Engineer: The target is a bacterial protein containing a daunorubicin resistance ATP-binding protein DrrA1-3-like C-terminal domain. Its sequence is: MIATLIHEPELVILDEPFSGLDPVNAELLKKGIMELKEKGSCVIFSSHNMDNVEKICDQLIMLSNGAAVLNGEVQEIRESFGRTTVFLESSLTKEELEEITGVKNVAKKDQGYLEIQLDDPEVGETIFSKATANGYIPMFSQQPPTLEEIFKMKAGGGYE

The starting minibinder has 64 residues: GYPAIVFNTSEGKMLAIVFPDEGYTKEQYRRFIRVLEDYLSQLTHPKDRRGVQAIINVLRAKIQ

A model of the two together, with the target as the first chain:
């Protein structure tokens, strides 16, 4: 554990500071880190939770096999993979979705919604049109892969 | 998961340096340090250099 200085230190080092926190306390910690940053402190912290990294960080370098395999703005990196994931809750069945050209995979998730992987982001428009044909649906969300999904792709790539 | 070390840059950005999800040998730490030293050589702002150097020092302590 690395000791933290309280009054406007020039360097603050935190070891896994988000570990074990509920959402309320995690948000308070994030605000505290940002306040130290705004006051000019150098803040360094470790984390194994990619959700926290994704929420807090602007930029990313991933080091693998002696090289930087990702380097850039977090949101630009995510968007570069395309918005190929759709989360859907509607009357459409898994079988109906699998018949749509460009749908690679459909998985039923807990809570009853479907996670749909697409060949191309444009397929999302087709899904949205079909899902809303008879009116209201509870959920449609089209997103790029999460950082964790991207890291799995890069760590398992094998050809670098 | 994927271990990361995060620090704030002179531009006010939070930068994450992410390592593979695996146990690290002393040789692996040395390789990461070399990559970070190369990155350090490209930085000119004293705050950015200080941040990256601190990370390098932490990693060097692990191979002592």
């Amino acid at each position: 554990m690395i000791a933290t200085l309280i009054h406007e230190p020039e360097l603050v080092i935190l070891d896994e500071p988000f570990s074990g926190l509920d959402p309320v306390n995690a948000e308070l910690l994030k605000k505290g880190i940002m306040e130290l940053k705004e006051k000019g402190s150098c803040v360094i912290f470790s984390s194994h939770n990619m959700d926290n990294v994704e929420k807090i960080c602007d930029q990313l370098i991933m080091l693998s096999n002696g090289a930087a395999v990702l380097n850039g703005e977090v949101q630009e990196i995510r968007e570069s993979f395309g918005r190929t994931t759709v989360f859907l809750e509607s009357s459409l069945t898994k079988e109906e979705l699998e018949e749509i050209t460009g749908v690679k995979n459909v998985a039923k998730k807990d809570q009853g919604y479907l996670e749909i992987q697409l060949d191309d982001p444009e397929v999302g428009e087709t899904i949205f049109s079909k899902a809303t044909a008879n009116g209201y649906i509870p959920m449609f969300s089209q997103q790029p892969p999460t950082l964790e999904e991207i890291f799995k792709m890069k760590a398992g790539g094998g050809y670098e | 998961g994927y271990p990361a070390i995060v620090f704030n840059t002179s531009e006010g950005k939070m930068l994450a340096i992410v390592f593979p999800d695996e146990g690290y040998t002393k040789e692996q730490y040395r390789r990461f340090i070399r990559v970070l030293e190369d990155y350090l050589s490209q930085l000119t702002h004293p705050k950015d250099r200080r941040g990256v150097q601190a990370i390098i020092n932490v990693l060097r302590a692990k191979i002592q």

What does the site look like?

Analyst: Two binder strands pair with target strands through backbone hydrogen bonds. The first follows target Val43 to Ser47, and the second follows target Asp58 to Leu63. The binder's first helix covers target Ile61, Leu63 and Gly66. Every structure and binding effect here is computed, not measured.

Engineer: The first trial is Thr9Asp, in the binder's first strand. What happens?

Analyst: Computed binding goes down sharply. Thr9 only grazes target Gln59, yet with aspartate the binder has no reliable placement. A charge may be poorly tolerated here, but so light a contact doesn't explain the loss. The starting sequence remains the working design.

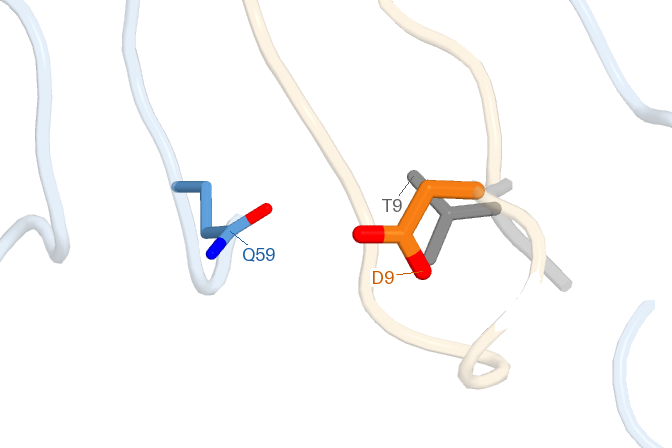
Thr9Asp beside target Gln59, with the old side chain gray, the new one orange and target residues blue. Throughout, dashed lines are the polar contacts of just the one model drawn; the text counts only contacts that most of the models share.

Engineer: What about Pro3Lys + Leu15Arg, one in each strand?

Analyst: Predicted binding is stronger, and both edits enter the working design. Leu15 lies against target Gln59, Leu60 and Ile61, whereas arginine concentrates on Gln59 and hydrogen bonds to it. Lys3 trades proline's packing on target His48 for glancing contacts. The new bond may help, as may removing proline from a strand, but their effects aren't separated.

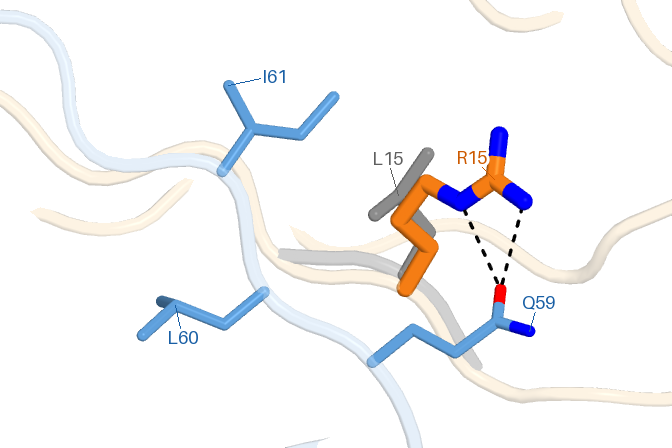
Leu15Arg with target Gln59, Leu60 and Ile61.

Engineer: And Ala16Ser + Arg50Lys, in the second strand and second helix?

Analyst: The calculation disfavors the pair. Ala16 sits against target Cys57 and pairs with the backbone of Gln59 and Ile61. Serine bonds to target Ser47 instead as the binder shifts, and Lys50 loses arginine's faint contact with target Glu10 and Leu11. A hydroxyl may suit alanine's snug position poorly.

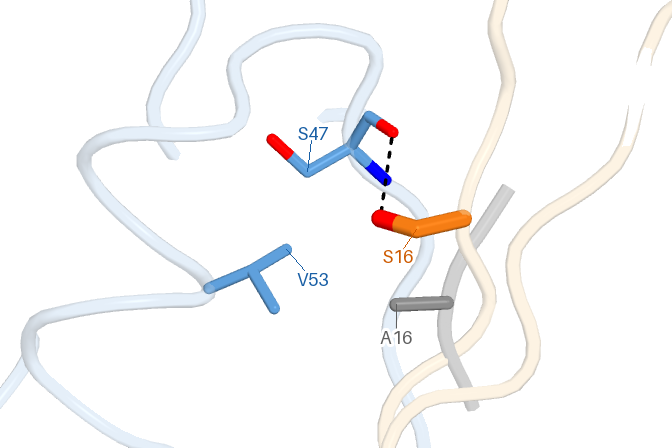
Ala16Ser with target Ser47 and Val53, the old binder overlaid on the new pose.

Engineer: How does Phe19Pro fare in the second strand?

Analyst: Predicted binding is much weaker. Phenylalanine rests on target Leu63, which proline hardly reaches. Proline also restricts the backbone and lacks an amide hydrogen, so it probably disturbs the strand.

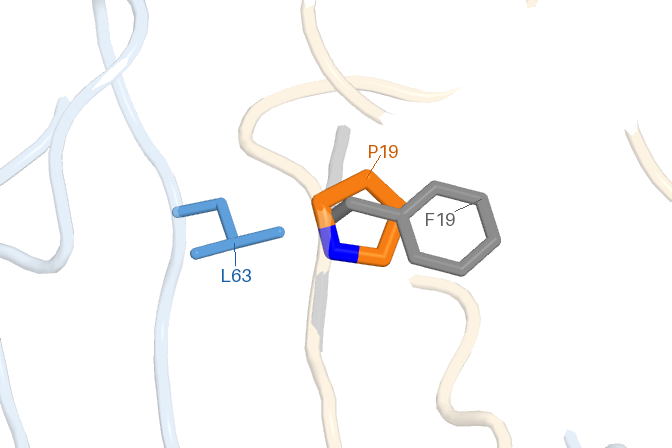
Phe19Pro beside target Leu63.

Engineer: What does Lys13Phe do, earlier in that strand?

Analyst: It is predicted to be deleterious. Lysine lies along target Asp58 and Gln59, while phenylalanine finds no lasting contact and the binder docks differently. That polar, acidic patch plausibly prefers a flexible, positive side chain.

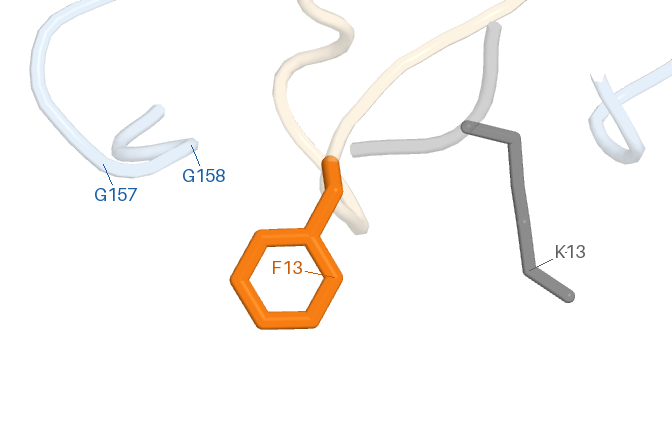
Lys13Phe with target Gly157 and Gly158, the old binder overlaid on the new pose.

Engineer: And Ile5Val + Leu36Lys, in the first strand and first helix?

Analyst: Computed binding drops steeply, and no dependable complex emerges. Ile5 only brushes target Ile44, Phe45 and Ser46, while Leu36 meets target Leu63. Putting a charge into that hydrophobic contact is a likely cause, though the smaller valine could contribute.

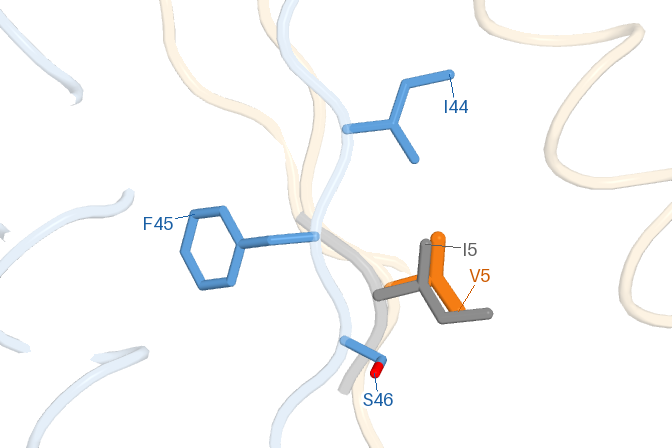
Ile5Val with target Ile44, Phe45 and Ser46.

Engineer: What comes of Ala4Gly, in the first strand?

Analyst: It is predicted to be neutral, so alanine stays. Glycine preserves the backbone hydrogen bond to target Ser47, and binder Val18 gains contact with target Met50. The methyl group seems dispensable.

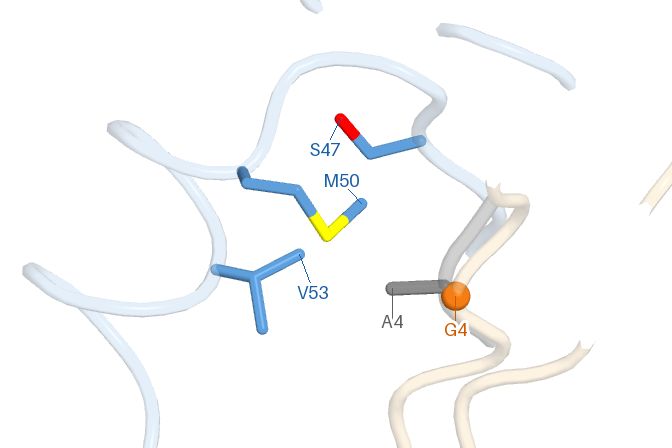
Ala4Gly with target Ser47, Met50 and Val53.

Engineer: How about Met14Phe + Phe19Tyr, both in the second strand?

Analyst: Computed binding goes up, and the working design takes both. Phe14 keeps methionine's backbone bonds and its contacts with target Lys37 and Ile56, adding Ile33, Met34 and Cys57. Tyr19 still rests on target Leu63, while binder Tyr24 gains hydrogen bonds to target Ser64 and Asn65. The benefit could come from fuller packing of a largely hydrophobic pocket or from those new bonds, so neither edit gets sole credit.

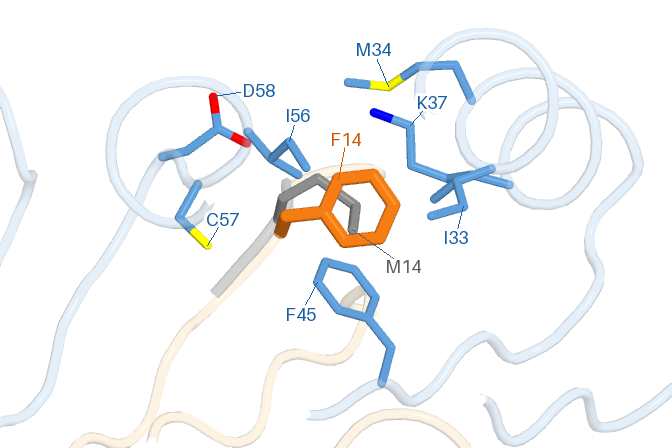
Met14Phe among target Ile33, Met34, Lys37, Phe45, Ile56, Cys57 and Asp58.

Engineer: What about the loop edits Asp21Gln + Tyr24Phe?

Analyst: Predicted binding is weaker. Without its hydroxyl, binder residue 24 loses the hydrogen bonds to target Ser64 and Asn65. Asp21 has no stable partner, and glutamine merely skims target His48. The lost bonds are the likelier explanation.

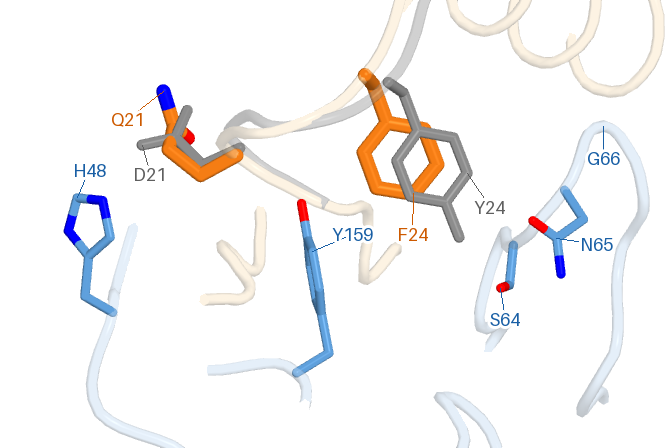
Asp21Gln + Tyr24Phe with target His48, Ser64, Asn65, Gly66 and Tyr159.

Engineer: And Val6Glu + Tyr19Phe, one in each strand?

Analyst: The pair is strongly disfavored by the calculation, leaving the binder's placement uncertain. Val6 pairs with the backbone of target Phe45 and nestles against Phe45 and Cys57, where a carboxylate would probably be costly to bury. Phe19 already contacts target Leu63 in earlier designs, so suspicion falls mainly on glutamate.

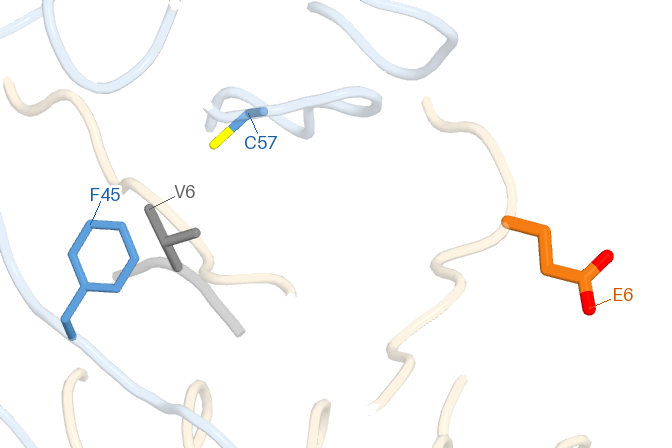
Val6Glu with target Phe45 and Cys57, the variant overlaid on the earlier pose.

Engineer: What happens with Tyr2Arg + Phe7Arg, in the first strand?

Analyst: Computed binding falls a long way, with no trustworthy docking. Tyr2 contacts target Met62 and Ala155 and hydrogen bonds to Ser64, while Phe7 covers target Ile44. Charged arginines presumably replace rings poorly on these nonpolar surfaces, though either edit could dominate.

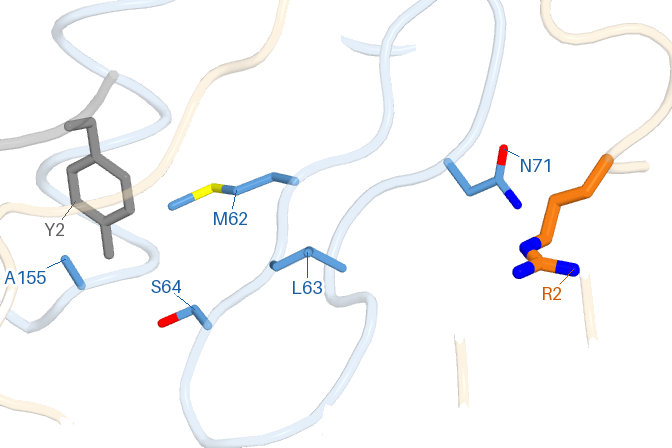
Tyr2Arg with target Met62, Ser64 and Ala155, the variant overlaid on the earlier pose.

Engineer: And Ala4Ile + Arg50Met, in the first strand and second helix?

Analyst: Together they are predicted to be deleterious. Isoleucine keeps the backbone bond and adds packing on target Ser47 through Met50 and on Val53. Binder residue 50 moves from target Leu11 to Cys42. However, binder Tyr2 leaves target Met62 and Ala155 for other partners, and binder Tyr24 loses its bond to target Ser64. Added bulk may displace more useful contacts.

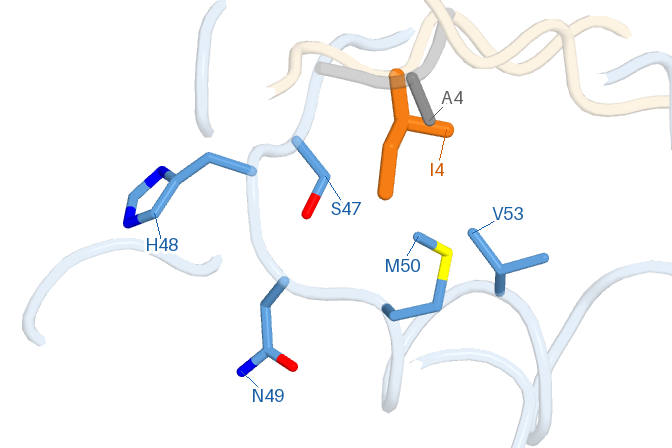
Ala4Ile with target Ser47, His48, Asn49, Met50 and Val53.

Engineer: How do the strand edits Lys3Tyr + Phe14Tyr fare?

Analyst: Predicted binding is far weaker, and the binder sits differently. Tyr14 leaves the pocket around target Ile33 and Ile56 for Met62, Phe151 and Ala155. Binder residue 3, previously making only light contacts, settles on target Gln59 and Ile61. The pocket may reject a hydroxyl, or Tyr3 may encourage the other arrangement.

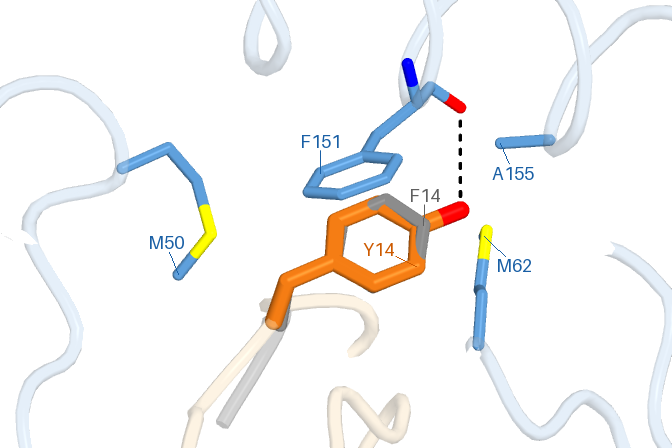
Phe14Tyr with target Met50, Met62, Phe151 and Ala155, the old binder overlaid on the new pose.

Engineer: What about Phe14Leu + Pro20Gln, in the second strand?

Analyst: Computed binding goes down. Leucine keeps the backbone bonds but no longer reaches target Ile33 or Cys57. Gln20 swaps a faint contact with target Leu63 for one with Ala155, and binder Tyr2 and Val18 both lose target Met62. Leucine's branched shape or the loss of proline's rigidity could be responsible.

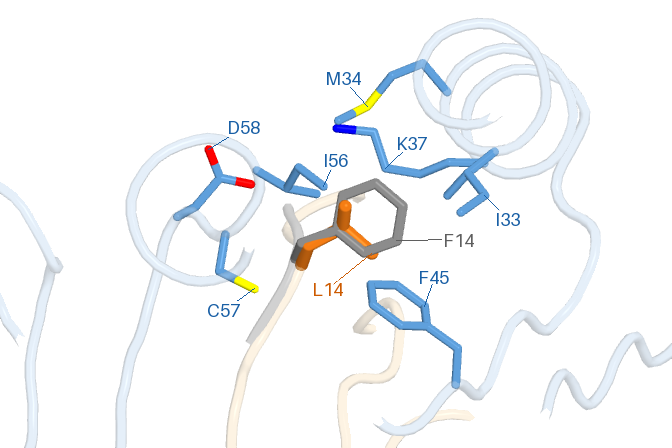
Phe14Leu among target Ile33, Met34, Lys37, Ile56 and Cys57.

Engineer: And Phe32Asp, in the first helix?

Analyst: This edit is predicted to be beneficial and joins the working design. Phenylalanine lies against target Leu63, Ser64 and Gly66. Aspartate still touches Leu63 and hydrogen bonds to the backbone of target Asn65 and Gly66, while binder Arg31 gains a bond to Asn65. A carboxylate can accept bonds from a loop's exposed amides, which probably explains its advantage.

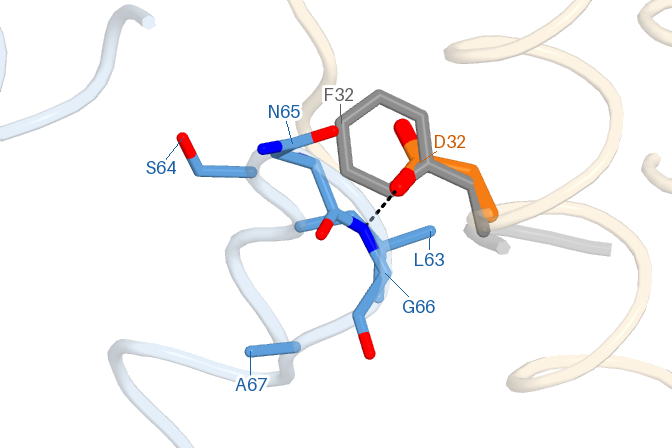
Phe32Asp with target Leu63, Ser64, Asn65, Gly66 and Ala67.

Engineer: What does Glu22Trp do in the binder's loop?

Analyst: Predicted binding is about the same, and glutamate stays. Glu22 has no persistent partner, whereas tryptophan meets target Tyr159, and binder Lys47 loses its bond to target Gly40. Contact with the possibly mobile end of the target may be worth little.

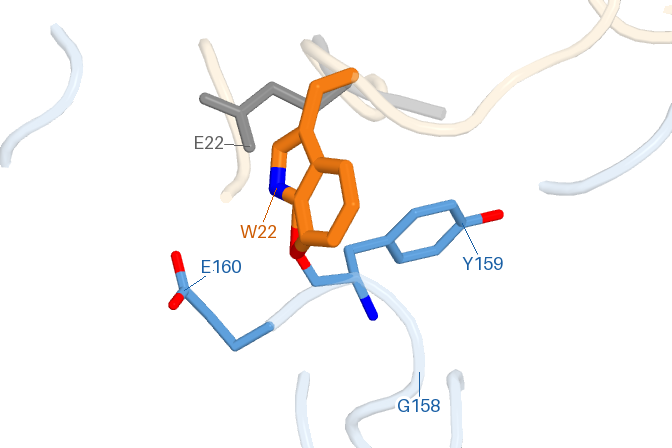
Glu22Trp with target Gly158, Tyr159 and Glu160.

Engineer: And Phe14Met + Arg31Lys, in the second strand and first helix?

Analyst: The pair is predicted to be neutral and isn't kept. Methionine retains target Met34, Lys37 and Ile56 but loses Ile33, Val43 and Cys57. Lysine touches target Asn65 without arginine's hydrogen bond. Binder Phe7 regains target Ile44, perhaps compensating.

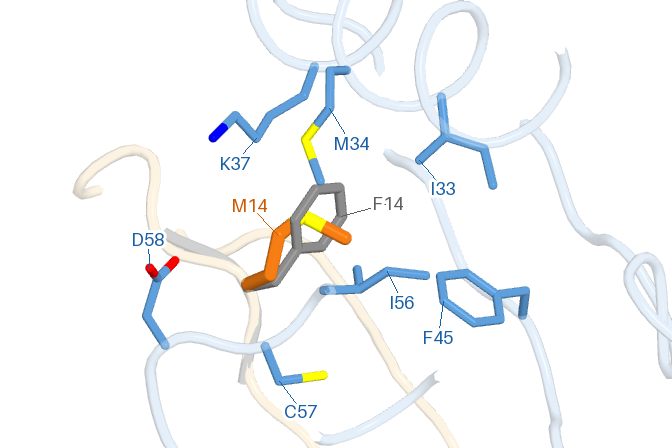
Phe14Met among target Ile33, Met34, Lys37, Ile56 and Cys57.

Engineer: What about Phe14Met alone?

Analyst: Computed binding is essentially unchanged, so Phe14 stays. Methionine keeps the backbone bonds to target Asp58 and Gln59 and still lies against Lys37 and Ile56. The ring's extra contacts appear to add little in this design, which cautions against crediting it for the earlier gain from Met14Phe + Phe19Tyr.

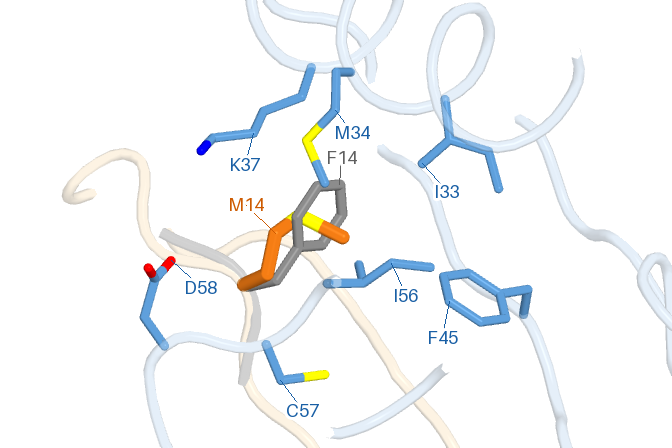
Phe14Met with target Lys37, Phe45, Ile56 and Asp58.

Engineer: And Thr9Asn + Arg31Asn, in the first strand and first helix?

Analyst: The calculation neither favors nor disfavors them, and the working design stands. Asn9 turns a light touch on target Gln59 into a hydrogen bond, while Asn31 bonds to target Asn65 without arginine's packing. Asparagine resembles aspartate in shape, so its tolerance suggests that charge is the trouble with Thr9Asp.

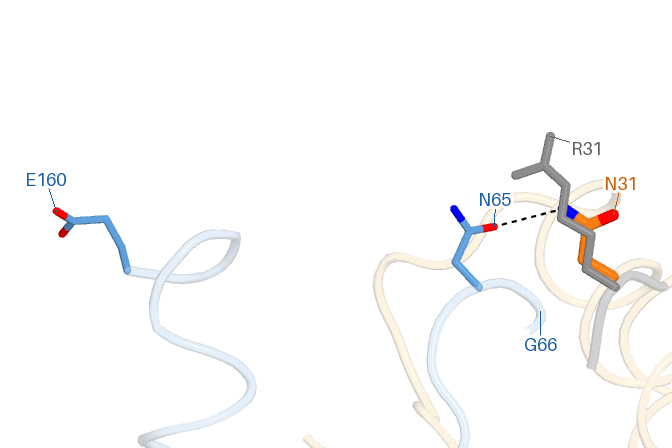
Arg31Asn with target Asn65, Gly66 and Glu160.

Engineer: Which design comes out best overall?

Analyst: The one carrying Pro3Lys + Met14Phe + Leu15Arg + Phe19Tyr + Phe32Asp. Its predicted binding is far stronger than the starting design's, and its interface is modelled with confidence. Its sequence is: GYKAIVFNTSEGKFRAIVYPDEGYTKEQYRRDIRVLEDYLSQLTHPKDRRGVQAIINVLRAKIQ

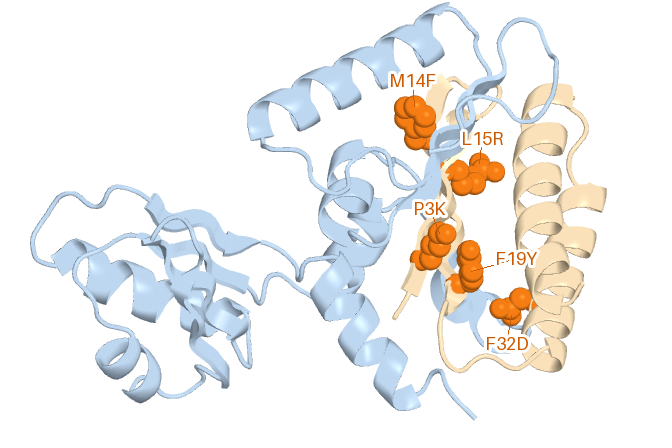
The final complex, with the target pale blue, the binder pale orange and side chains that differ from the start as orange spheres.

Engineer: What does this target want from a binder?

Analyst: The predictions favor two intact strands, paired with the target's backbone through binder positions 4, 6, 8, 14, 16 and 18. Along them, they favor small residues at 4 and 16, nonpolar packing from Val6 and Val18, and phenylalanine or methionine at 14. Binder Tyr2, Ile17, Leu36 and Tyr39 cover the hydrophobic stretch from target Ile61 to Leu63.

At the edges, the predictions favor polar partners: binder Lys13 and Arg15 beside target Asp58 and Gln59, and binder Tyr24 and Asp32 bonding to the target loop at Asn65 and Gly66. Asp32 has the clearest support, because its computed gain comes from a single edit. Binder position 31 accepts several polar side chains.

The calculations argue against aspartate at binder position 9, phenylalanine at 13 and proline at 19. Paired edits also warn, less conclusively, against charges at 2, 6, 7 and 36, bulk at 4, and hydroxyls at 14 and 16. Extra contacts alone don't ensure stronger predicted binding.